# A Nanobody at a Helical Surface of the AbiEi Antitoxin

A histidine sits on one of the target's helices, with acidic and aliphatic side chains for neighbors. Its ring can both lie against hydrocarbon and take part in hydrogen bonds. The target is AbiEi, a bacterial transcriptional regulator and the antitoxin of a type IV toxin-antitoxin system, represented here by what may be a single domain. The binder was a nanobody of 119 residues. All structures and binding outcomes described here were computed, and none was measured at the bench.

Target sequence: MKQLQETGRLKKLSRGLYYVPRQSAYGALPPDDRKLVAAFLRDDNFLLLSPASYNTLELGGTQLYNRTVVYNHKRHGRFTFGNRTFDFRMKPRFPRRLSHEFLIVDLLNNLDELAEEHEDLLRNAQLKAPTLDRRKLMQAASNFGTVATKQLVKKWLDV

Starting nanobody: QVQLVESGGGLVQAGGSLRLSCAASGSVSDVLIEGWYRQAPGKQRELVATIILGDSIYYADSVKGRFTISRDNAKNTVYLQMNSLKPEDTAVYYCRHLLLQGKEFNGYWGQGTQVTVSS

Computed backbone of the complex, before any changes:
């Protein structure tokens, strides 16, 4: 990310992307992630998954990602703005907002990105599934799950 | 009940190749995870490669690019093609399956096959 430091009035985040930094006793403040992504995409239609998003499921183990994932319709790839890295994943479909039901489905879709924890996470996700809204979980699997994820969630809930 | 039988281990020189096989028999259904672990003398068993939900594949960093896991559904057999073998790959290699049987996750291990890579 480039910064135009000579004046302090305008900072460059990437090619063609600028913001006016807020001033404080400790210097310029960074913009929040949602505003930054919206400006980069020139689009408000995206879903942010922070490194902590999966932790809200309370499945134990380590954090699943060390960078923010952005499901969106315009960009694919990893981009760094200042000291923050975003993993943009272009998807035809994703929900408007996060839910525990979607996060379970997304976890199952991406188990191969997890180190050696995938068996434990899979067991814990199965234990978590009955505590979620059954219809919302089936809908999330149907709308956003891989073939394997859909089949597994169906087996979890049909018994 | 499920039995897993590994084969294909042996002695090979560094830089060589081996192909391990894991034949599964018995009531094999709803396989969630199938893969390979290894254990060198005095070390803990470690994950090498796995097929997750019959779809995605994970490789440990130490073998990525050198090992390939695959499956033959008709034979209920999982393979580990090991290329560019190094002395540090020397271990007993174990086949592992995780199955969903009813509401329970049941894990099965093979008896292991020795791989020895000489320098």
């Amino acid at each position: 990310m480039k910064q135009l430091q000579e004046t302090g009035r305008l900072k460059k985040l990437s090619r063609g992307l600028y913001y006016v930094p807020r001033q404080s006793a400790y210097g310029a403040l960074p913009p929040d992630d949602r505003k930054l992504v919206a400006a980069f995409l020139r689009d408000d239609n995206f879903l942010l998954l922070s490194p902590a998003s999966y932790n809200t499921l309370e499945l134990g183990g380590t954090q699943l990602y060390n960078r923010t994932v952005v499901y969106n319709h315009k960009r694919h790839g990893r981009f760094t703005f200042g000291n923050r890295t975003f993993d943009f994943r272009m998807k035809p479909r994703f929900p408007r907002r996060l839910s525990h039901e979607f996060l379970i489905v997304d976890l199952l879709n991406n188990l191969d990105e997890l180190a050696e924890e995938h068996e434990d996470l899979l067991r814990n996700a199965q234990l978590k599934a009955p505590t979620l809204d059954r219809r919302k979980l089936m809908q999330a699997a149907s709308n956003f799950g891989t073939v394997a994820t859909k089949q597994l969630v169906k087996k979890w809930l049909d018994v | 009940q499920v039995q897993l039988v590994e084969s294909g281990g042996g002695l090979v020189q560094a830089g060589g190749s081996l192909r391990l096989s894991c034949a599964a028999s018995g009531s094999v259904s709803d396989v969630l995870i199938e893969g390979w672990y290894r254990q060198a003398p005095g070390k803990q068993r470690e994950l090498v490669a796995t097929i997750i939900l019959g779809d995605s594949i994970y490789y440990a960093d130490s073998v990525k690019g050198r090992f390939t896991i695959s499956r033959d559904n008709a034979k209920n057999t999982v393979y580990l093609q090991m290329n560019s073998l190094k002395p540090e790959d020397t271990a007993v290699y174990y086949c592992r399956h995780l199955l969903l049987q009813g509401k329970e996750f049941n894990g099965y291990w093979g008896q292991g096959t020795q791989v020895t890579v000489s320098s």

Residues are numbered sequentially along each chain, not by an antibody scheme. Each mutant was made from the best design so far and compared with it.

## 1. I52K

Compared with the starting design, the binder carrying I52K showed a large loss of predicted affinity. In CDR2, I52 had rested against the target's L111, D112 and H118, whereas the mutant could not be placed reliably. Lysine might have paired with D112, but the result suggests that a compact, nonpolar side chain suited this spot better than a flexible, charged one.

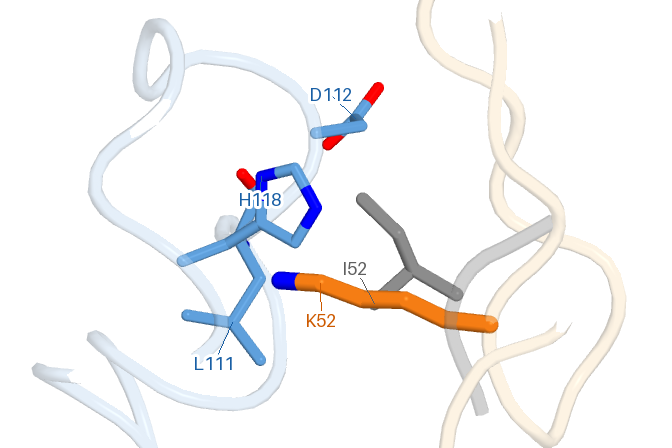
I52K laid onto the earlier pose beside target L111, D112 and H118, with the old side chain gray, the new one orange and the target's residues blue. Here and below, any dashes link polar atoms that lie close in one sampled model; the text follows the consensus of the predictions, so the two can differ.

## 2. I52W/F105Y

The paired edits I52W/F105Y made the modelled hold on the target far looser. No dependable pose remained to replace the contacts of I52, or those of F105 in CDR3 with the target's L122, R123 and Q126. Tryptophan may have been too bulky, or the tyrosine hydroxyl poorly accommodated; the two effects could not be separated.

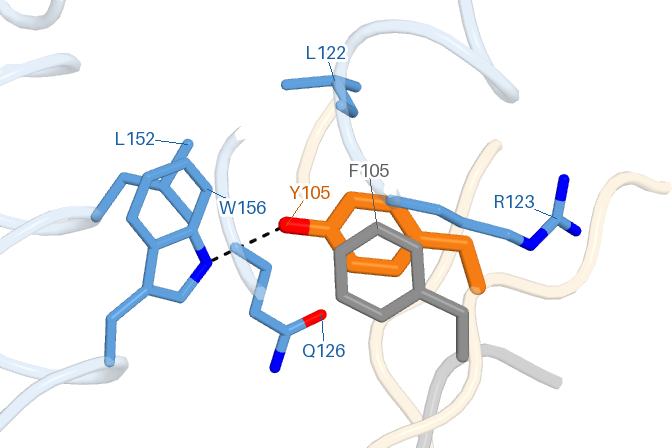
F105Y with target L122, R123, Q126, L152 and W156.

## 3. K103E

The predicted engagement of the K103E mutant likely remained steady. This CDR3 residue hydrogen-bonded to the target's Q126 through its own backbone both before and after the edit, which probably explains why reversing its charge mattered so little. Framework residue L47 lost its contact with the target's E116 at no evident cost.

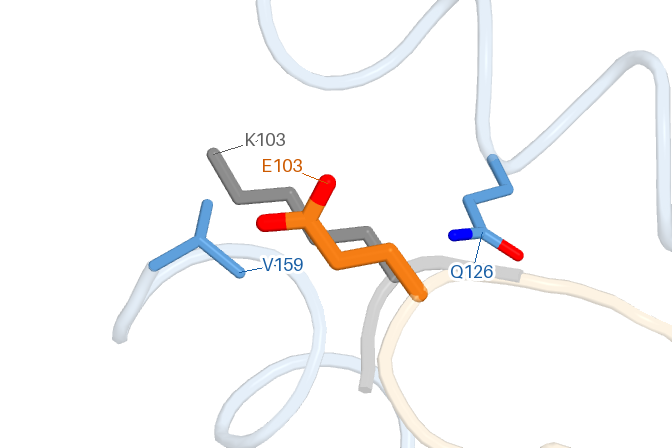
K103E with target Q126 and V159.

## 4. L98D

When L98D was introduced, the computed complex was much weaker. L98, in CDR3, had lain against the target's E119, and the mutant had no well-defined binding position. Aspartate presumably both removed nonpolar surface and brought a negative charge up to the glutamate.

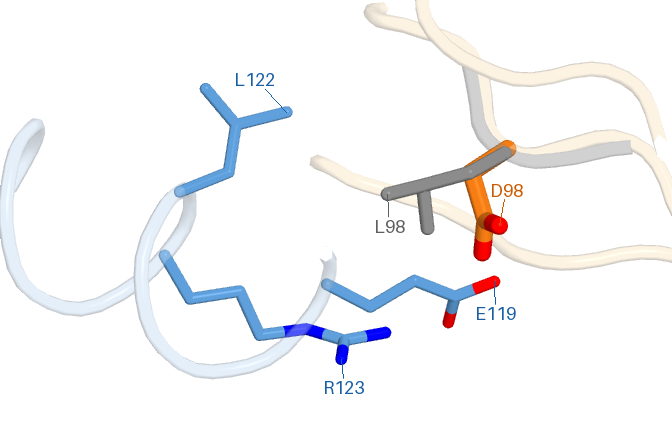
L98D laid onto the earlier pose, with target E119, L122 and R123.

## 5. Y58D

Predicted binding by the Y58D mutant trailed far behind that of the best design so far. Y58, in CDR2, had covered the target's A115 and H118; without it, the binder's placement was uncertain. A short carboxylate could hardly replace that broad ring, and the target's nearby D112 and E116 may have repelled it.

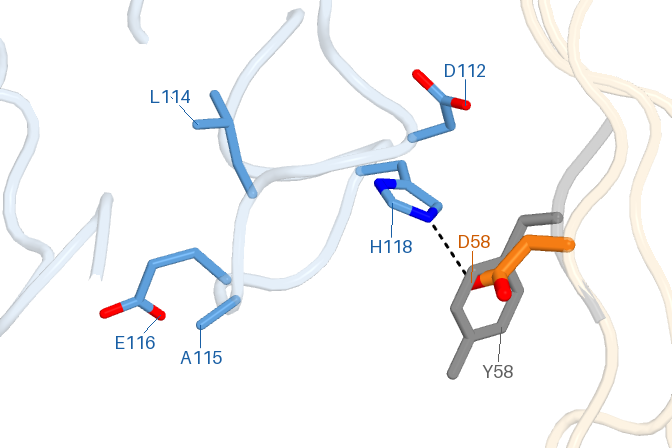
Y58D with target D112, L114, A115, E116 and H118.

## 6. D55Q

Given D55Q, binding was expected to improve. D55, in CDR2, had only grazed the target's T146 and A148, whereas Q55 lay against T146 and hydrogen-bonded to it. The longer, neutral side chain apparently reached a partner that aspartate could not use well. The edit was carried forward.

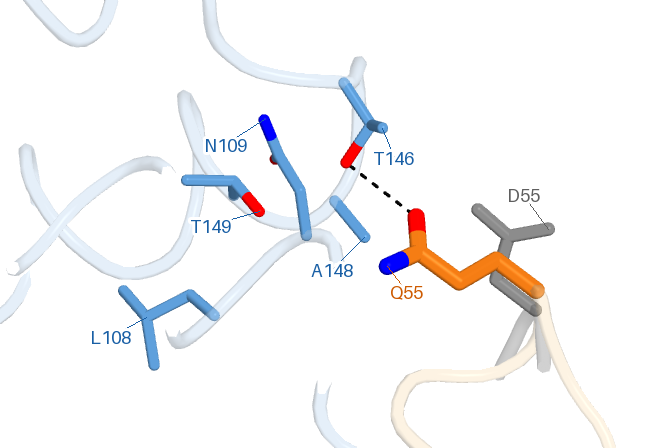
D55Q with target L108, N109, T146, A148 and T149.

## 7. Y58V/L98M

Against the best design so far, now containing Q55, the Y58V/L98M binder lost predicted affinity. Y58 had contacted the target's A115 and H118 and hydrogen-bonded to the A115 backbone, but valine met only D112. M98 kept the contact with E119 and added R123.

Elsewhere, the binder's L32 reached the target's L122 and F105 formed a backbone hydrogen bond to R123, while Q55 no longer lay against T146. Removal of the tyrosine is a plausible cause of the decline, although it was not isolated.

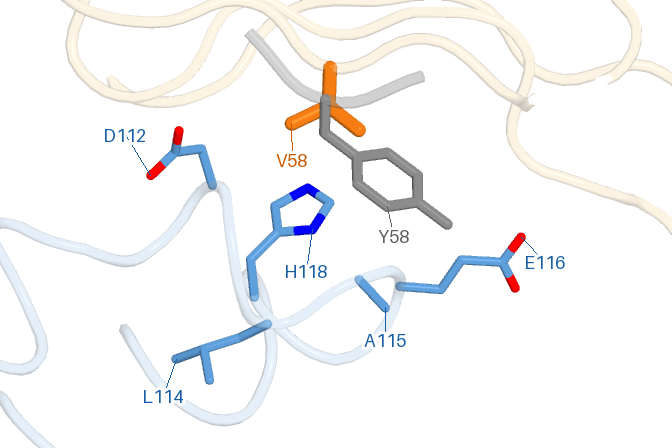
Y58V with target D112, L114, A115, E116 and H118.

## 8. L53I

L53I left the modelled grip on the target far looser. In CDR2, L53 had lightly brushed the target's L108, L111, L122, A148 and L152. Isoleucine made firmer contact with L122 and A148, but the binder's L100 came away from the target's K155. These contacts do not explain so large a loss; branching nearer the backbone may have disturbed the loop.

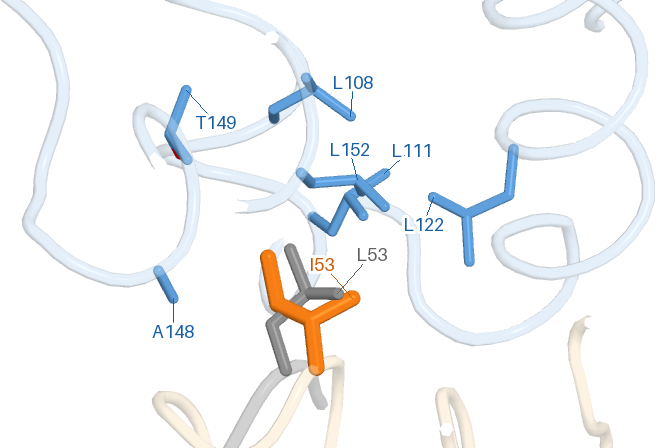
L53I with target L108, L111, L122, A148, T149 and L152.

## 9. I33T

Engagement by the I33T mutant was predicted to stay about level. I33, in CDR1, had touched the target's H118 and L122, and the smaller threonine retained only H118. The binder's I52 and Y58 both lost contact with H118, and Y58 also lost its hydrogen bond to A115. New contacts from the binder's L47 to A115 and R96 to E119 may have compensated. The edit was not retained.

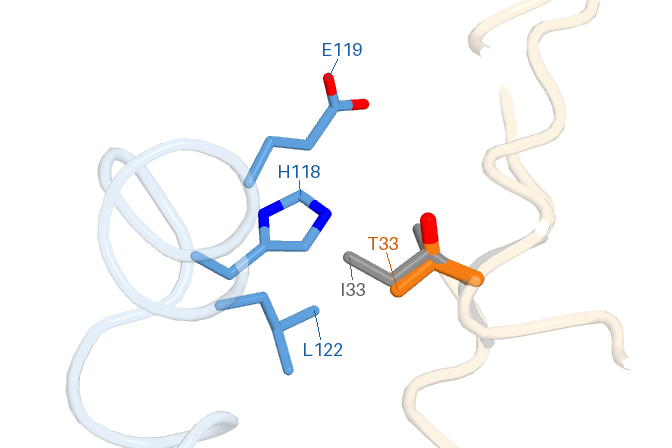
I33T with target H118, E119 and L122.

## 10. F105Q

With F105Q introduced, the predicted complex was tighter. Phenylalanine had simply lain across the target's L122, R123 and Q126. Glutamine stayed against L122 and Q126 while hydrogen-bonding to Q126 and to the L122 backbone, so this stretch of helix seemed to reward a side chain with polar groups to offer. The binder's L32 also gained contact with the target's L152, although Y58 lost its hydrogen bond to A115. Q105 joined Q55 in the best design so far.

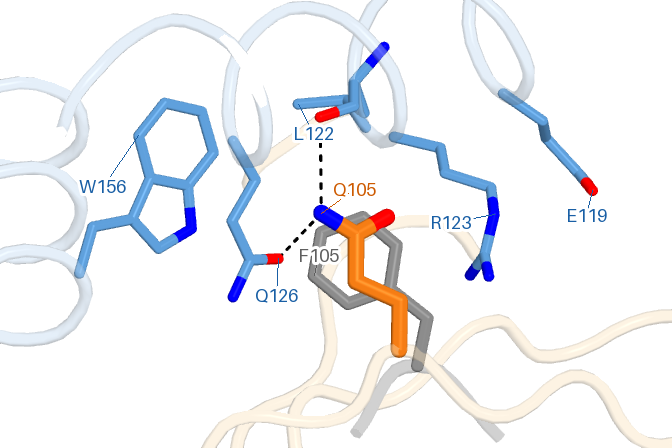
F105Q with target E119, L122, R123, Q126 and W156.

## 11. L32E/T50D

Computed binding by the L32E/T50D mutant fell far short of that of the best design so far. L32, in CDR1, had met the target's L152, and T50, in CDR2, had just skimmed H118. No credible pose emerged after the edits. A carboxylate facing leucine would be costly to strip of water, and added negative charge may suit this partly acidic site poorly, but neither edit was tested alone.

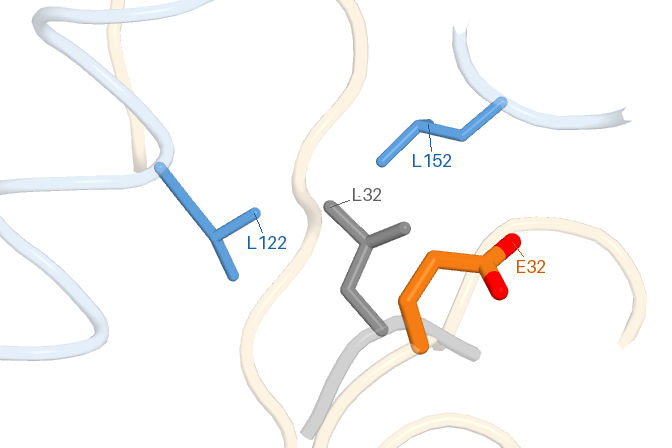
L32E laid onto the earlier pose, with target L122 and L152.

## 12. L98F

With L98F, the model expected essentially unaltered binding. The ring extended leucine's contact with the target's E119 to L122 and R123. The binder's L32 also reached L122, while Q105 exchanged its close fit against L122 for a hydrogen bond to the target's W156. The binder's R96 drew near the like-charged R123. Gains and losses apparently cancelled, and leucine was kept.

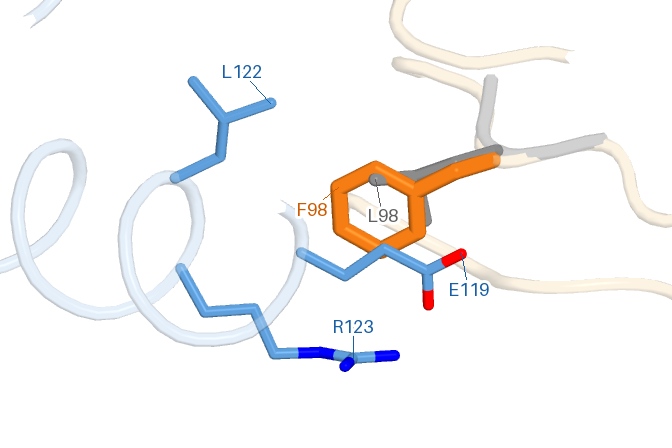
L98F with target E119, L122 and R123.

## 13. I33F/L98S

Relative to the best design so far, the I33F/L98S binder suffered a large drop in predicted affinity. I33 had contacted the target's H118 and L122, and L98 its E119, but the mutant settled into no reliable pose. Phenylalanine may have crowded position 33, or serine may have left too little nonpolar surface at 98, where leucine and phenylalanine had both served.

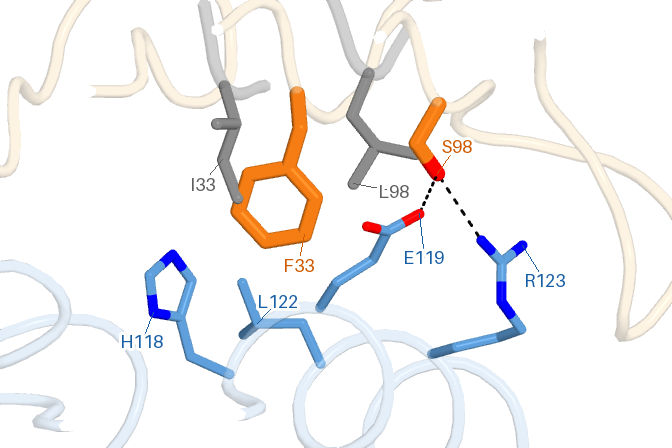
I33F/L98S with target H118, E119, L122 and R123.

## 14. T50N/G107P

Together, T50N/G107P tightened the modelled hold on the target. Asparagine replaced threonine's glancing contact with a hydrogen bond to the target's H118. Position 107, in CDR3, made no lasting target contact as either glycine or proline, though proline could have stiffened the loop.

The binder's R96 came to rest against the target's E119 and K103 hydrogen-bonded to the W156 backbone, while L53 lost contact with L111. The credit belongs to the pair, and both edits were carried forward.

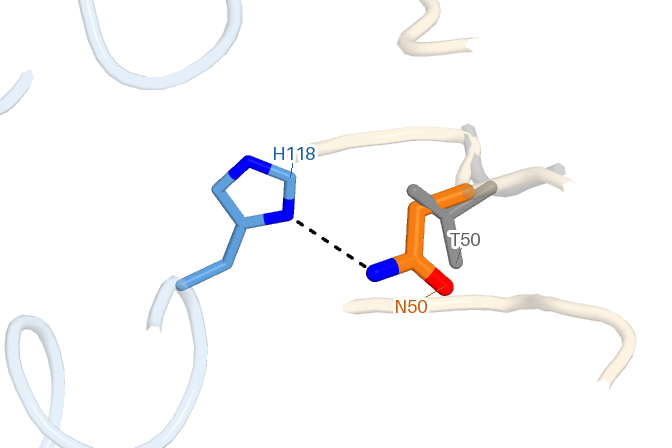
T50N with target H118.

## 15. L53F/Y58N

The L53F/Y58N mutant's predicted engagement faded sharply. F53 spread over the target's L111, L122, A148 and L152, where leucine had contacted only L152. N58, however, scarcely reached D112 and H118, giving up tyrosine's contacts and its hydrogen bond to the A115 backbone.

The binder's Q55 lost hydrogen bonds to the target's T146 and L108 backbone, L32 shifted from L152 to L122, and K103 met D158. Either edit could have been responsible, and the wider contact at 53 did not rescue the pair.

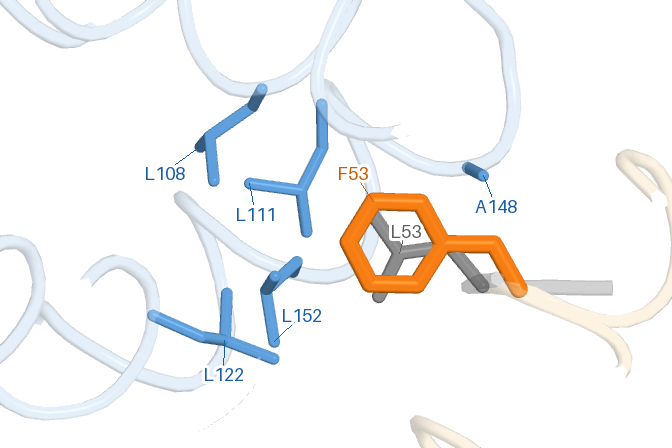
L53F with target L108, L111, L122, A148 and L152.

## 16. N50K/S56D

Introducing N50K/S56D gave a much weaker complex in the model. K50 preserved the hydrogen bond to the target's H118 and also lay against it. In CDR2, D56 kept serine's contact with the target's D112 but brought like charges together, a plausible though unisolated source of the loss. The binder's L53 regained L111, while Q55, Y58 and R96 drew back from T146, H118 and E119, respectively.

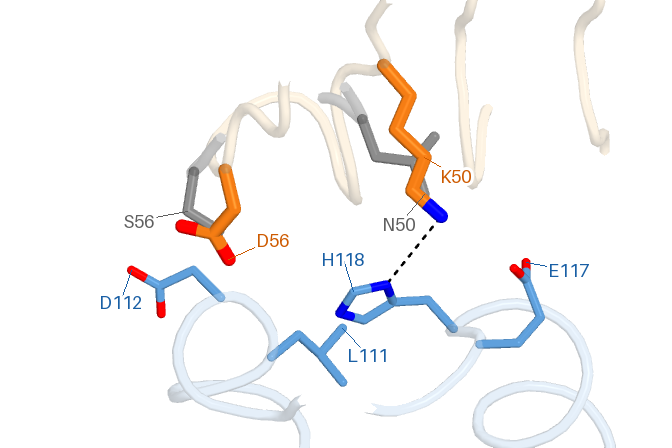
N50K/S56D with target L111, D112, E117 and H118.

## 17. Y58H/L100R

Predicted binding by the Y58H/L100R mutant lagged far behind that of the best design so far, and its pose was unresolved. Histidine may have been too short to reproduce tyrosine's hold on the target's A115 and H118. In CDR3, L100 had lain along the target's K155, where arginine would face another positive charge. Either edit could account for the result.

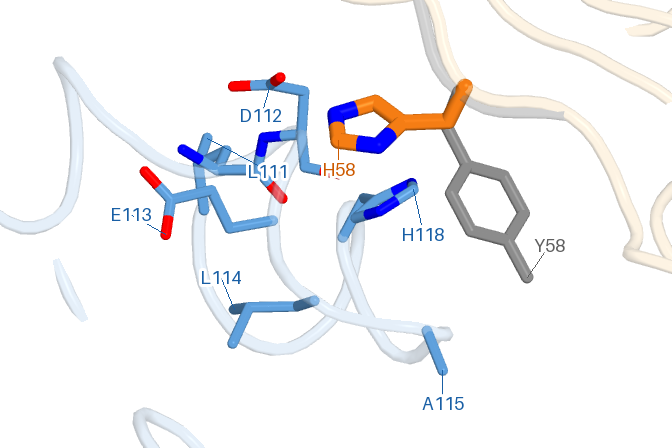
Y58H laid onto the earlier pose, with target L111, D112, E113, L114, A115 and H118.

## The final design

The best design overall carried T50N/D55Q/F105Q/G107P. It was predicted to bind far better than the starting nanobody, with a confidently modelled interface.

Final sequence: QVQLVESGGGLVQAGGSLRLSCAASGSVSDVLIEGWYRQAPGKQRELVANIILGQSIYYADSVKGRFTISRDNAKNTVYLQMNSLKPEDTAVYYCRHLLLQGKEQNPYWGQGTQVTVSS

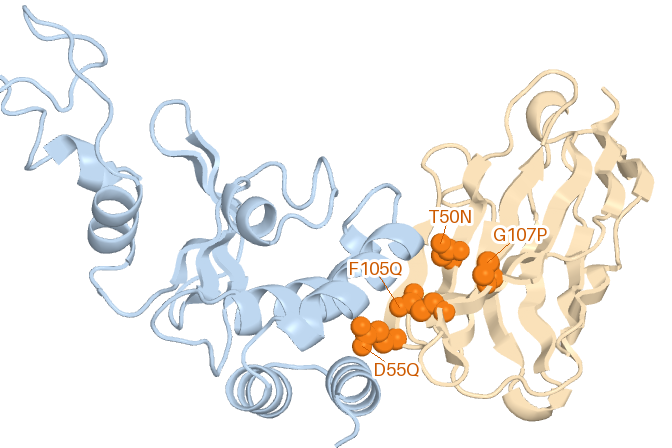
The final complex, with the target pale blue, the binder pale orange and the side chains that differ from the start as orange spheres.

## What this target wants from a binder

The predictions favor a largely nonpolar collar around the target's H118, made from the binder's I33, I52 and Y58. Position 52 appears to need a compact hydrophobic side chain, and every mutant lacking Y58 fared worse, although only Y58D isolated that position. Position 33 tolerated threonine. Leucines at 32 and 53 met the target's L152, and even isoleucine was a poor substitute at 53. Position 98 accepted leucine or phenylalanine against E119.

Around these contacts, the predictions favor neutral amides with hydrogen-bonding partners in reach: Q55 at the target's T146 and L108 backbone, Q105 at Q126 and the L122 and R123 backbone, and N50 at H118, the last supported only together with P107. Salt bridges joined the binder's D30, R96 and K103 to the target's K155, E119 and D158, though an earlier charge reversal at 103 had made little difference.

The predictions disfavor lysine at 52 and aspartate at 58 or 98. Paired edits also counsel against acids at 32, 50 or 56, arginine at 100, and large rings at 33, 52 or 53. Extra contact alone did not assure a predicted gain; the favored edits added hydrogen bonds while leaving the nonpolar residues around H118 in place.